A lysine on one helix of the target, a bacterial precorrin-2 dehydrogenase, stands out at this site: several residues from the loop of a 79-residue minibinder gather around it. The binder's two helices lie against the neighbouring surface.

Target sequence: MAFYPLYIDLESKKCVVIGGGDVAERKVMSLIECGADVTVVSPQFTPGLARLAEEGRITATGRGYEPGDIDGATLAIVATDNNELNRQVHQEATEKNIPVNVADVPELCSFIVSSTVRRGDLVISISTSGSCPALAKHIRKRLQHAFGSEYARYCEVLKEFRAQIAGRYDEPEERKQALNRLLKSDVLDLIKEGKDGEVEERVRSCI

Starting binder: GYKFSKEEKKEIVGEFKAILRELDKVEKKVVDERYNAPVSDKPDDDQDYEENQRYEAKMEVINEAKKAVYRAIDAVEKN

Backbone model:
């Protein structure tokens, strides 16, 4: 089976999570990071989920799943240990053409959630299409170190720089040359060292 | 303010560079422990999640410490 790798914009989109345990909480947190409008359905919630609901950051429905609970969702995630419930939600999602992921049950998933490293706007996703999660985790560890926290700031610097050169240069070749001067520079090292003033100076010198 | 001599700057910077070398050793140990930790074949593993969170927290602290030392070196050199 071949999966098509994509990034989906969930900003303000309805996402439904069925389950209230630790796995559900982790899924909810990653959806919130994408700006999703999250509803969680479960008889019980972890303290973390209860706190998010109290803060108004998610909608929590304190009961068991009922047909129709996923209506209008851009995607649904099922994180329960109830096999019969898992199949019920999968069947409903399939009938309604709602993408569904059932945690740890690949045959009930119409999409997968890959192993991910996130550094601000930089997102690295690793997938073995479900065939070897251990390998994906192993690779993630290497990428996690190779692309450290400095890349969050680096992406911001590059984004601002790209806007500046777009306004400065009309010719694509001039923009390409400027961008490559920055990419080959020591700006990333300066960020790692906390030399904020030198970052600004180096960026200017690449224009 | 007081101005360091060229010899004073060299000595102070040298001491801070020695601290950076020790922080590099701490970092290498954290990275090696992360790389060598066994992984399970279960996609949503609580232990792996906790180990990942611990690694990120340790690296954040180490990186902030290194930045503080780099800033101290810069301040000495610009004195």
């Amino acid at each position: 089976m071949a999966f098509y790798p994509l990034y989906i914009d969930l900003e303000s989109k309805k996402c439904v999570v069925i389950g209230g345990g630790d796995v559900a909480e982790r899924k909810v947190m990653s959806l919130i990071e994408c700006g999703a409008d999250v509803t969680v359905v479960s008889p019980q919630f972890t303290p973390g989920l209860a706190r998010l609901a109290e803060e108004g950051r998610i909608t929590a429905t304190g009961r068991g799943y009922e047909p129709g609970d996923i209506d209008g969702a851009t995607l649904a995630i099922v994180a329960t240990d109830n096999n019969e419930l898992n199949r019920q939600v999968h069947q409903e999602a399939t009938e309604k053409n709602i993408p569904v992921n059932v945690a740890d049950v690949p045959e009930l998933c119409s999409f997968i959630v890959s192993s991910t490293v996130r550094r601000g706007d930089l997102v690295i996703s690793i997938s073995t299409s479900g065939s070897c999660p251990a390998l994906a985790k192993h690779i993630r560890k290497r990428l996690q170190h190779a692309f450290g926290s400095e890349y969050a700031r680096y992406c911001e610097v590059l984004k601002e720089f790209r806007a500046q050169i777009a306004g400065r240069y009309d010719e694509p070749e001039e923009r390409k040359q400027a961008l490559n001067r920055l990419l080959k520079s020591d700006v990333l090292d300066l960020i790692k060292e906390g030399k904020d003033g030198e970052v600004e100076e180096r960026v200017r010198s690449c224009i | 303010g007081y101005k360091f001599s060229k010899e004073e700057k060299k000595e102070i910077v040298g001491e801070f560079k020695a601290i950076l070398r020790e922080l590099d050793k701490v970092e290498k140990k954290v990275v090696d422990e992360r790389y060598n930790a066994p992984v399970s074949d279960k996609p949503d593993d609580d232990q792996d999640y906790e180990e990942n969170q611990r690694y990120e927290a340790k690296m954040e602290v180490i990186n902030e410490a290194k930045k503080a030392v780099y800033r101290a070196i810069d301040a000495v050199e610009k004195n």

All structures here are modelled, and every verdict on binding is a prediction drawn from them, not a measurement. The lysine is Lys137. Residues numbered above 79 always belong to the target, and lower numbers belong to the binder unless marked otherwise. Each trial is compared with the working design, the best one so far.

## Trial 1: D44L/D48A/K67G

In the binder's loop, Asp44 forms a salt bridge with target Lys27 and Asp48 rests against Lys137. On helix 2, Lys67 lies across Lys192, Glu193 and Gly194. With leucine, alanine and glycine in their places, the design ranks far worse. The model cannot place it reliably on the target, so the damage cannot be traced to any one replacement.

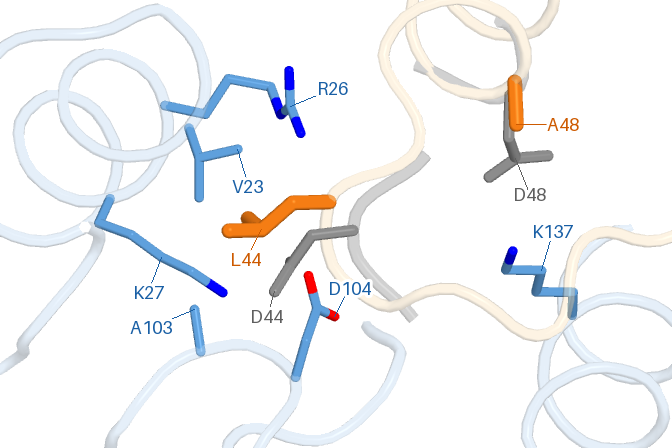
D44L and D48A laid onto the earlier pose near target Lys27, Asp104 and Lys137, with old side chains gray, new ones orange and target residues blue. Each close-up shows one of several predicted models, with close polar atoms joined by dashes; the discussion ignores those that don't recur across predictions.

## Trial 2: Y70H

Tyr70, on helix 2, leans on Glu193. Histidine ranks about the same, and the starting design stays. The smaller ring keeps that contact, which suggests that tyrosine is not specifically needed.

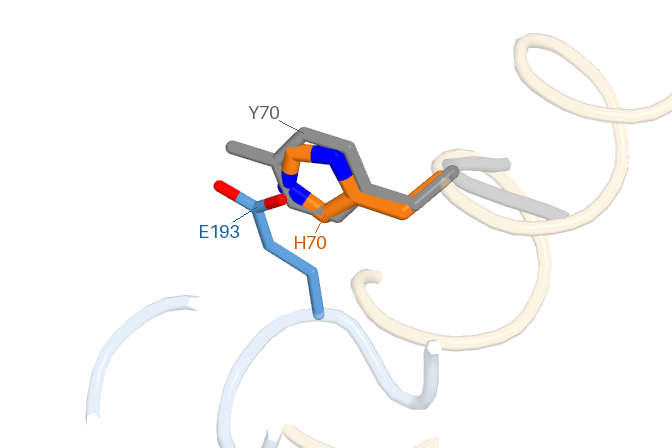
Y70H beside target Glu193.

## Trial 3: R34M/D44K/Y70W

Arg34, on helix 1, touches Lys141 and sits close to the positive charges of both that residue and Arg140. Asp44 pairs with target Lys27, and Tyr70 meets Glu193. The three replacements leave the ranking essentially unchanged and are dropped. Met34 and Trp70 keep the old packing. One like-charge pairing disappears at position 34 while another appears between Lys44 and target Lys27, so a gain and a loss may cancel.

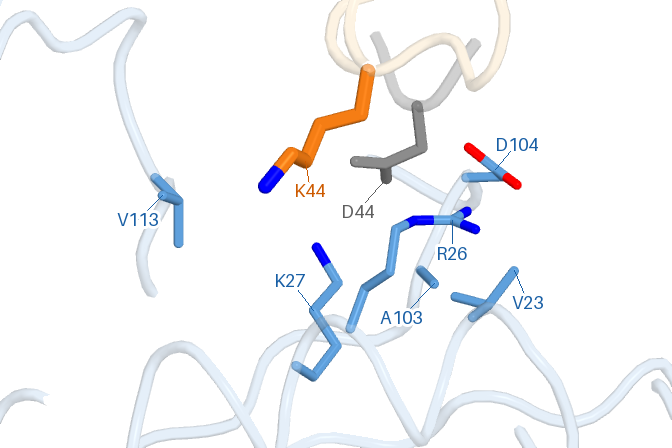
D44K near target Arg26, Lys27 and Asp104.

## Trial 4: R34D

Arg34 alone now changes, reversing the charge beside Arg140 and Lys141. The variant ranks better and becomes the working design. Asp34 keeps the packing and the backbone hydrogen bond to Lys141. In the loop, Asp46 gains a salt bridge with target Lys27 and Asp48 gains one with Lys137, though Tyr55 leaves Gln144. Relief of repulsion beside a basic patch is the likely benefit.

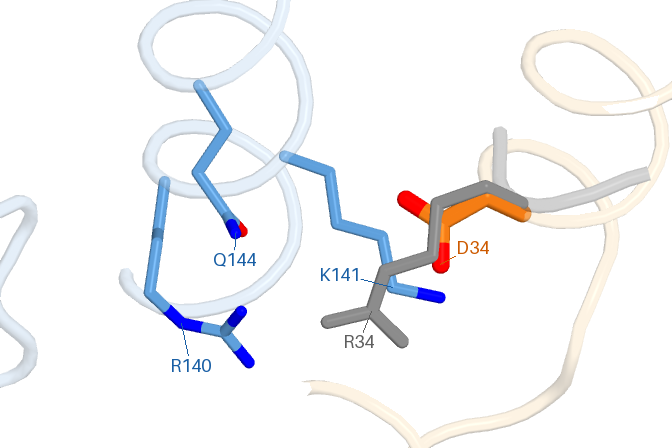
R34D beside target Arg140, Lys141 and Gln144.

## Trial 5: V39D

Val39, in the loop, nestles against Ala134 and Lys137. Aspartate here ranks worse. It hardly reaches either residue, the binder shifts, and Ala37, Ser40 and Asp41 lose hydrogen bonds to the target. New salt bridges elsewhere do not compensate. Valine's compact, nonpolar side chain probably seats the loop so that its neighbours can bond.

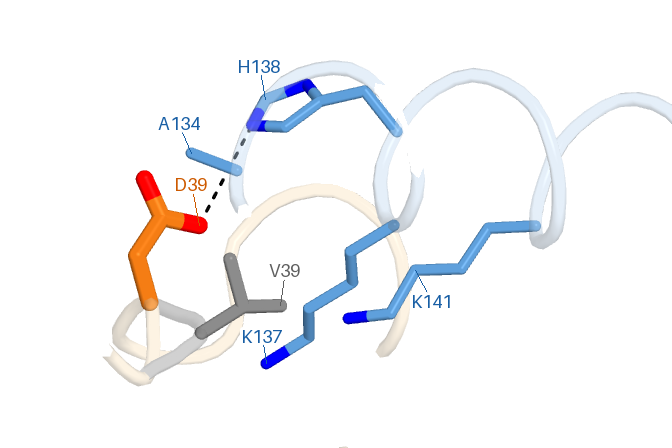
V39D near target Ala134, Lys137 and His138.

## Trial 6: D34E

Asp34, which lies against Lys141, is lengthened by one carbon. The result ranks level with the working design, so aspartate remains. Glu34 reaches Gln144 with a hydrogen bond, but Glu56 loses its own bond to that residue. With some packing gained and a loop salt bridge lost, this looks like an even trade.

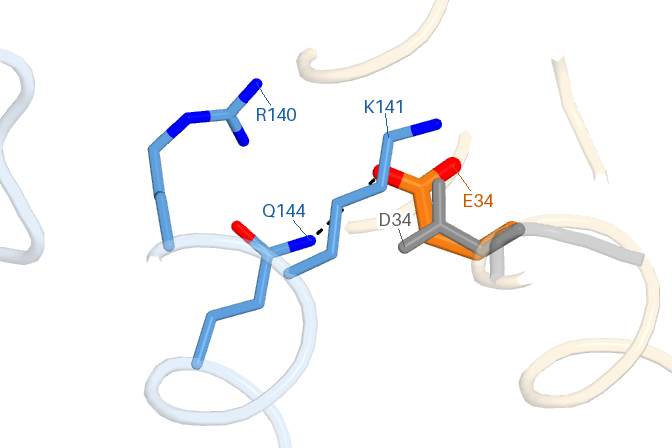
D34E with target Arg140, Lys141 and Gln144.

## Trial 7: D45R

Loop residue Asp45 only grazes Lys137. With arginine in its place, the design ranks worse. Arg45 forms a salt bridge with Asp104, but Asp44 and Asp46 both lose theirs with target Lys27, and Ala37 loses its bond to Lys141. A long cation seems to disturb this acidic stretch even when it finds a partner of its own.

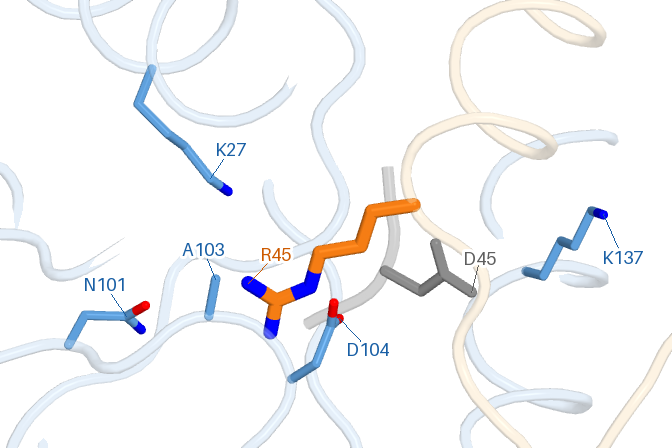
D45R near target Lys27, Asp104 and Lys137.

## Trial 8: D34E/D41E/D44L

Asp34 contacts Lys141, Asp41 hydrogen-bonds to the backbone of Ala134, and Asp44 pairs with target Lys27. The combination ranks worse. Glu34 again reaches Gln144, Glu41 loses the backbone bond, and Leu44 exchanges the salt bridge for contact with Ile112. Since D34E is neutral alone, the loop replacements are the likelier cause, although their effects cannot be separated.

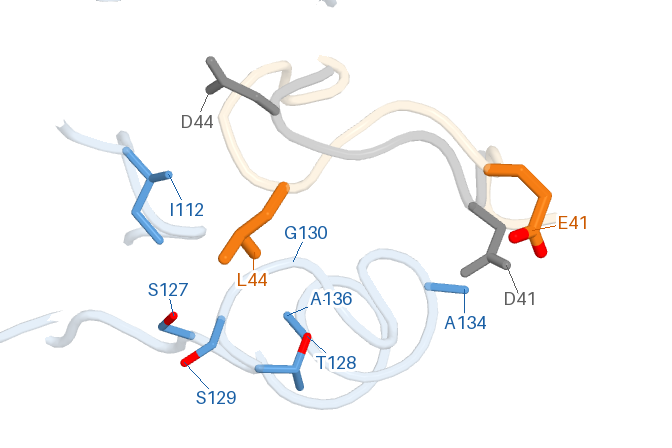
D44L and D41E near target Ile112, Ser127 and Ala134, with the old binder laid onto the new pose.

## Trial 9: V39Q/S40I/P43R

Val39 sits on Ala134 and Lys137, the backbone of Ser40 bonds to Lys137, and Pro43 brushes Asp104, Pro106 and Pro133. Replacing all three gives a design that ranks worse. Arg43 settles against Asp104, but Gln39 makes only glancing contact and Ile40 has no lasting partner. Ala37 and Asp41 lose their hydrogen bonds, as in trial 5. The loop appears loosened despite added salt bridges from Asp34 and Glu51.

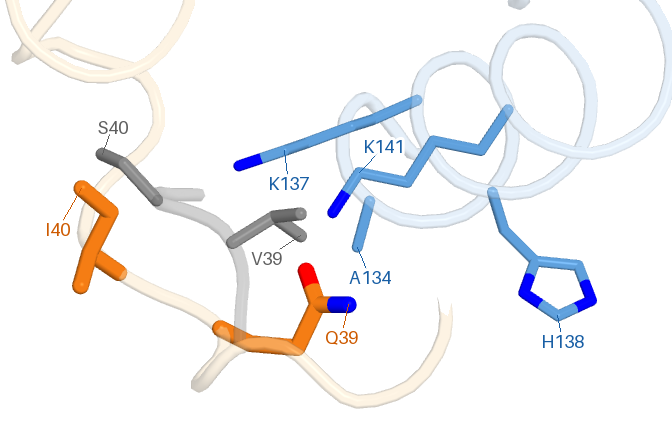
V39Q and S40I beside target Ala134, Lys137 and Lys141.

## Trial 10: V13I/V39D/P43Y

Val13, on helix 1, has no stable contact with the target. Val39 rests on Ala134 and Lys137, and Pro43 is at the fringe of the interface. This variant ranks worse. Ile13 and Tyr43 add little contact, while Asp39 now forms a salt bridge with Lys137. The same loop hydrogen bonds disappear as with V39D alone, suggesting that charge pairing cannot substitute for valine's fit.

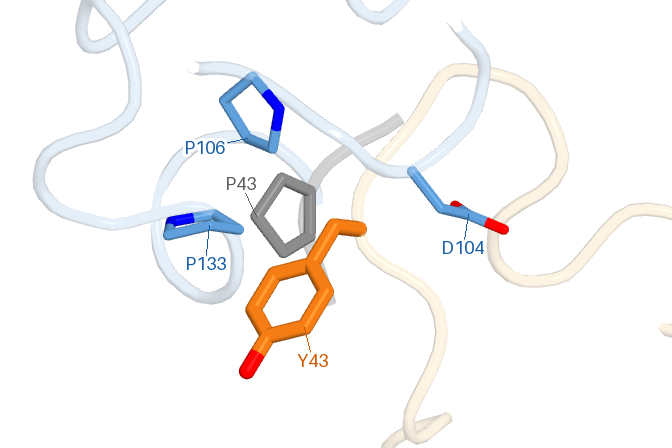
P43Y near target Asp104, Pro106 and Pro133.

## Trial 11: K67N

Lys67 stretches from helix 2 across Lys192, Glu193 and Gly194. Asparagine ranks worse. It scarcely reaches that surface, and a new hydrogen bond from Asn63 to Ser149 does not make up the difference. Lysine's long carbon chain is probably useful here for packing.

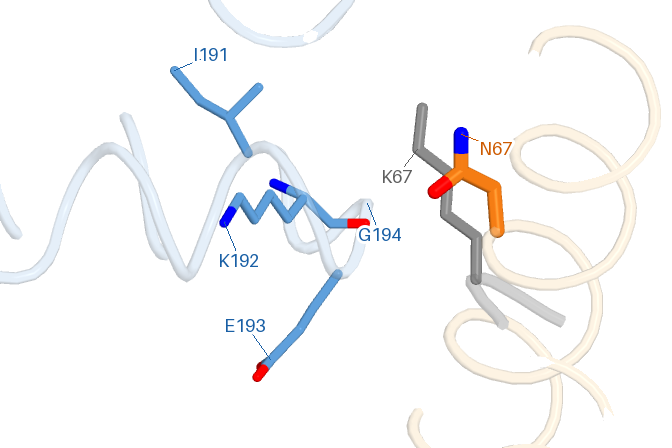
K67N opposite target Lys192, Glu193 and Gly194.

## Trial 12: D34H

Asp34, with its packing and backbone bond to Lys141, becomes histidine. The design ranks better, and His34 is carried forward. It keeps both contacts and adds a hydrogen bond to Gln144. Glutamate makes such a bond without benefit, so the contacts do not fully explain the gain. The ring may fit this surface better, and it does not cost Glu56 its bond.

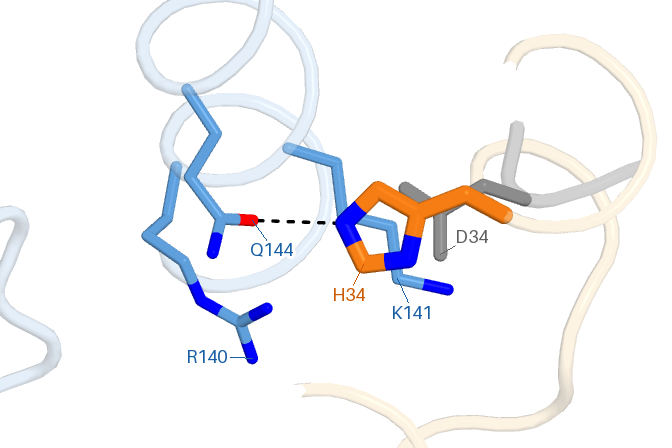
D34H beside target Arg140, Lys141 and Gln144.

## Trial 13: N52D

In the new working design, Asn52 on helix 2 hydrogen-bonds to Arg140. Aspartate makes no clear difference to the ranking and is not adopted. It forms a salt bridge with Arg140 and a hydrogen bond to Gln144. The cost of drawing a charged group out of water may offset these contacts.

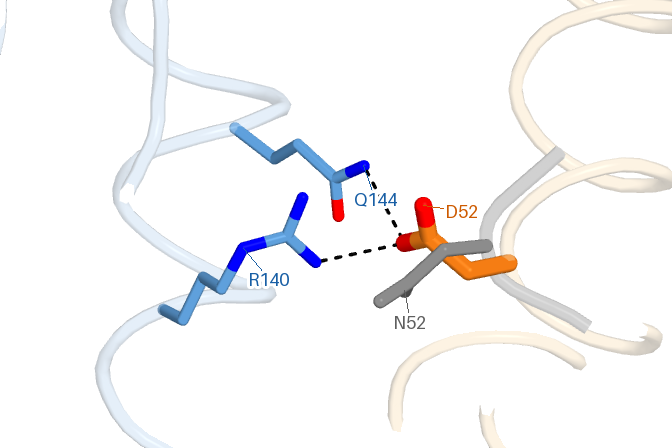
N52D with target Arg140 and Gln144.

## Trial 14: P43D/D44E/N52D

Pro43 now touches Pro133 and shares a backbone hydrogen bond with Ser115. Asp44 pairs with target Lys27 and contacts Val113 and Lys137, while Asn52 bonds to Arg140. The triple replacement ranks better and becomes the working design.

The loop's contacts reorganize. Asp43 lies against Ala103 and Asp104, making hydrogen bonds that involve the backbone despite the like charge nearby. Glu44 reaches in among Ser114, Ser127, Pro133 and Ala136, bonding to Ser127, Thr128 and the backbone of Thr128 and Gly130. Asp45 takes over the salt bridge with target Lys27, and Asp52 repeats its contacts from trial 13.

Hydroxyls and backbone amides suit a carboxylate, and glutamate's extra length plausibly brings them within reach. Because N52D is neutral alone, the loop pair probably drives the gain, but neither member is tested separately.

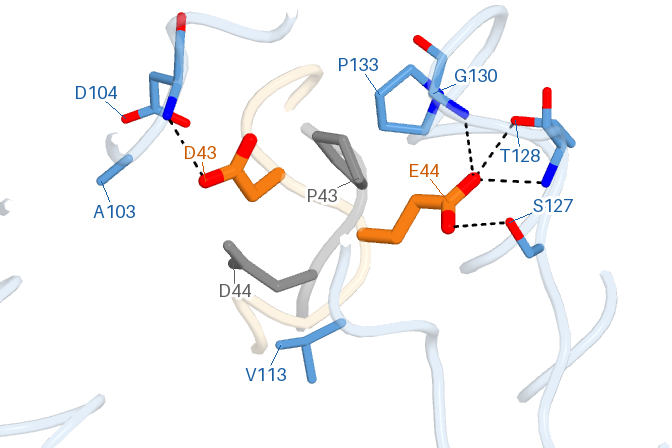
D44E and P43D among target Asp104, Ser127, Thr128, Gly130 and Pro133.

## Trial 15: D52F

Asp52 engages both Arg140 and Gln144. With phenylalanine there, the design ranks worse. The ring rests on Arg140 but makes neither polar bond, and Lys42 and Asp43 lose contacts in the loop. As asparagine and aspartate perform alike, the position seems to favor a small polar side chain, charged or not.

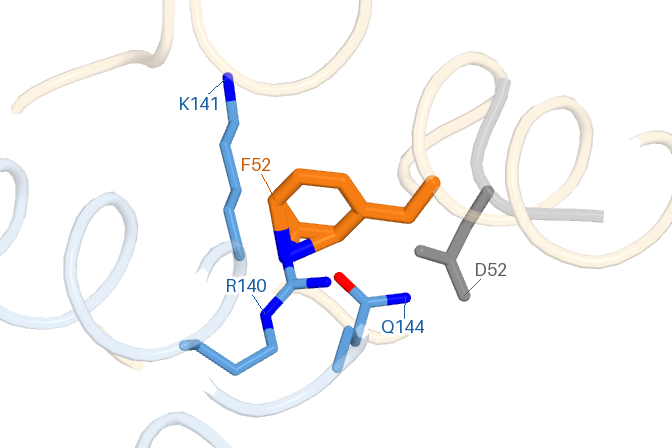
D52F beside target Arg140, Lys141 and Gln144.

## Trial 16: K42S

Loop residue Lys42 lies against Asp104 and bonds to Lys137 through its backbone. Serine ranks worse. It keeps the backbone bond and hydrogen-bonds to Asp104, but Asp43 loses contacts with Ala103 and Asp104, and Glu44 picks up target Arg26 and Lys27. The lysine may help hold the loop in its new arrangement.

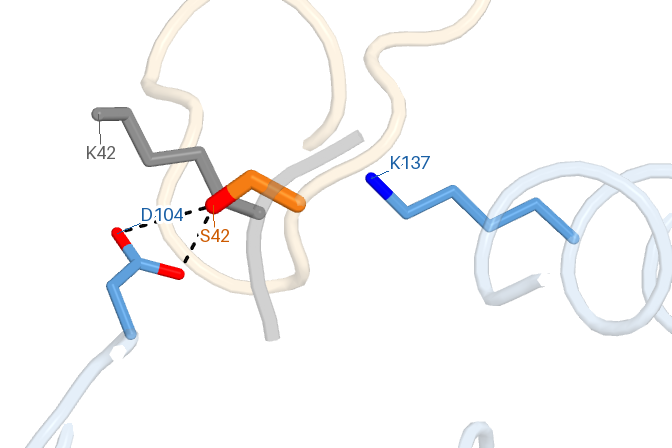
K42S with target Asp104 and Lys137.

## Trial 17: K67R

Lys67, still lying across Lys192, Glu193 and Gly194, becomes arginine. The two designs rank about equally, and lysine stays. Arginine covers the same residues. Taken with the asparagine result, this suggests that either long, basic side chain supplies the necessary reach.

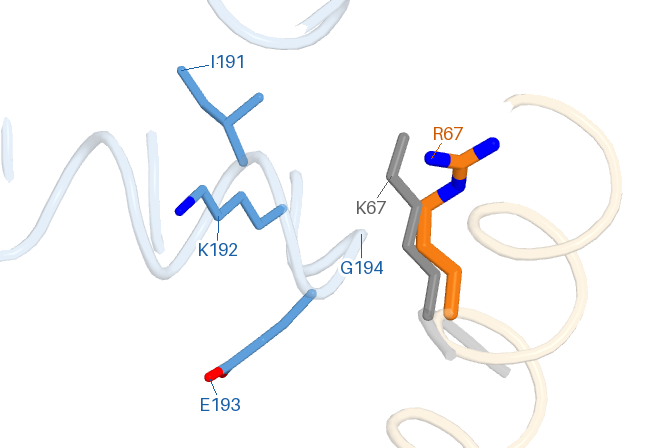
K67R opposite target Lys192, Glu193 and Gly194.

## Trial 18: Y35I/K42N/E44F

Tyr35, on helix 1, covers Lys141 and Arg142. Lys42 touches Asp104, and Glu44 occupies the polar pocket around Ser127. The variant ranks far worse. Ile35 retains little contact, Asn42 keeps only the backbone bond to Lys137, and Phe44 lies outside the pocket against target Val23. Asp43 also comes away from Ala103 and Asp104. Losing the glutamate's hydrogen bonds is probably costly, but all three replacements may contribute.

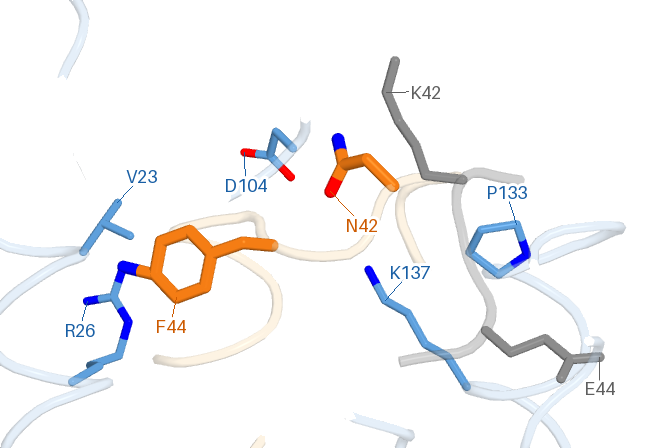
E44F and K42N near target Val23, Asp104 and Lys137, with the old binder laid onto the new pose.

## The resulting design

The best design is that of trial 14. It carries R34H/P43D/D44E/N52D relative to the start, ranks far better than that design, and has a confidently predicted interface.

Final binder: GYKFSKEEKKEIVGEFKAILRELDKVEKKVVDEHYNAPVSDKDEDDQDYEEDQRYEAKMEVINEAKKAVYRAIDAVEKN

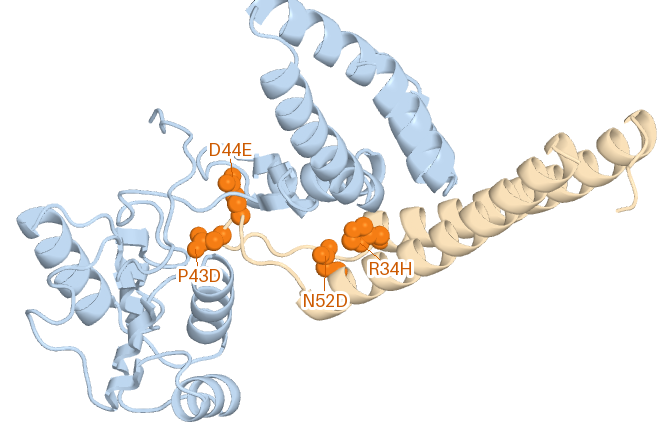
The final complex, with the target pale blue, the binder pale orange and the side chains that differ from the start as orange spheres.

The predictions favor an acidic loop fitted closely around Lys137, which it holds largely through backbone hydrogen bonds. Compact, nonpolar Val39 appears to seat this loop, with Lys42 and Asp43 against Asp104. Glu44 reaches the hydroxyls and backbone around Ser127, Thr128 and Gly130, while Asp45 and Asp46 pair with target Lys27 and Arg26.

On helix 1, the favored design has histidine at position 34 and retains Tyr35 over Lys141 and Arg142. On helix 2, the predictions prefer a small polar residue at 52 and a long, basic one at 67, while position 70 accepts histidine as readily as tyrosine.

For predicted binding, the things to avoid are arginine at 34 or 45, aspartate at 39, a bulky nonpolar ring at 52, and short side chains at 42 or 67. Hydrophobic residues at 44 are also suspect, although they appear only alongside other replacements. In these models, an extra salt bridge does not repay a change that unseats the loop.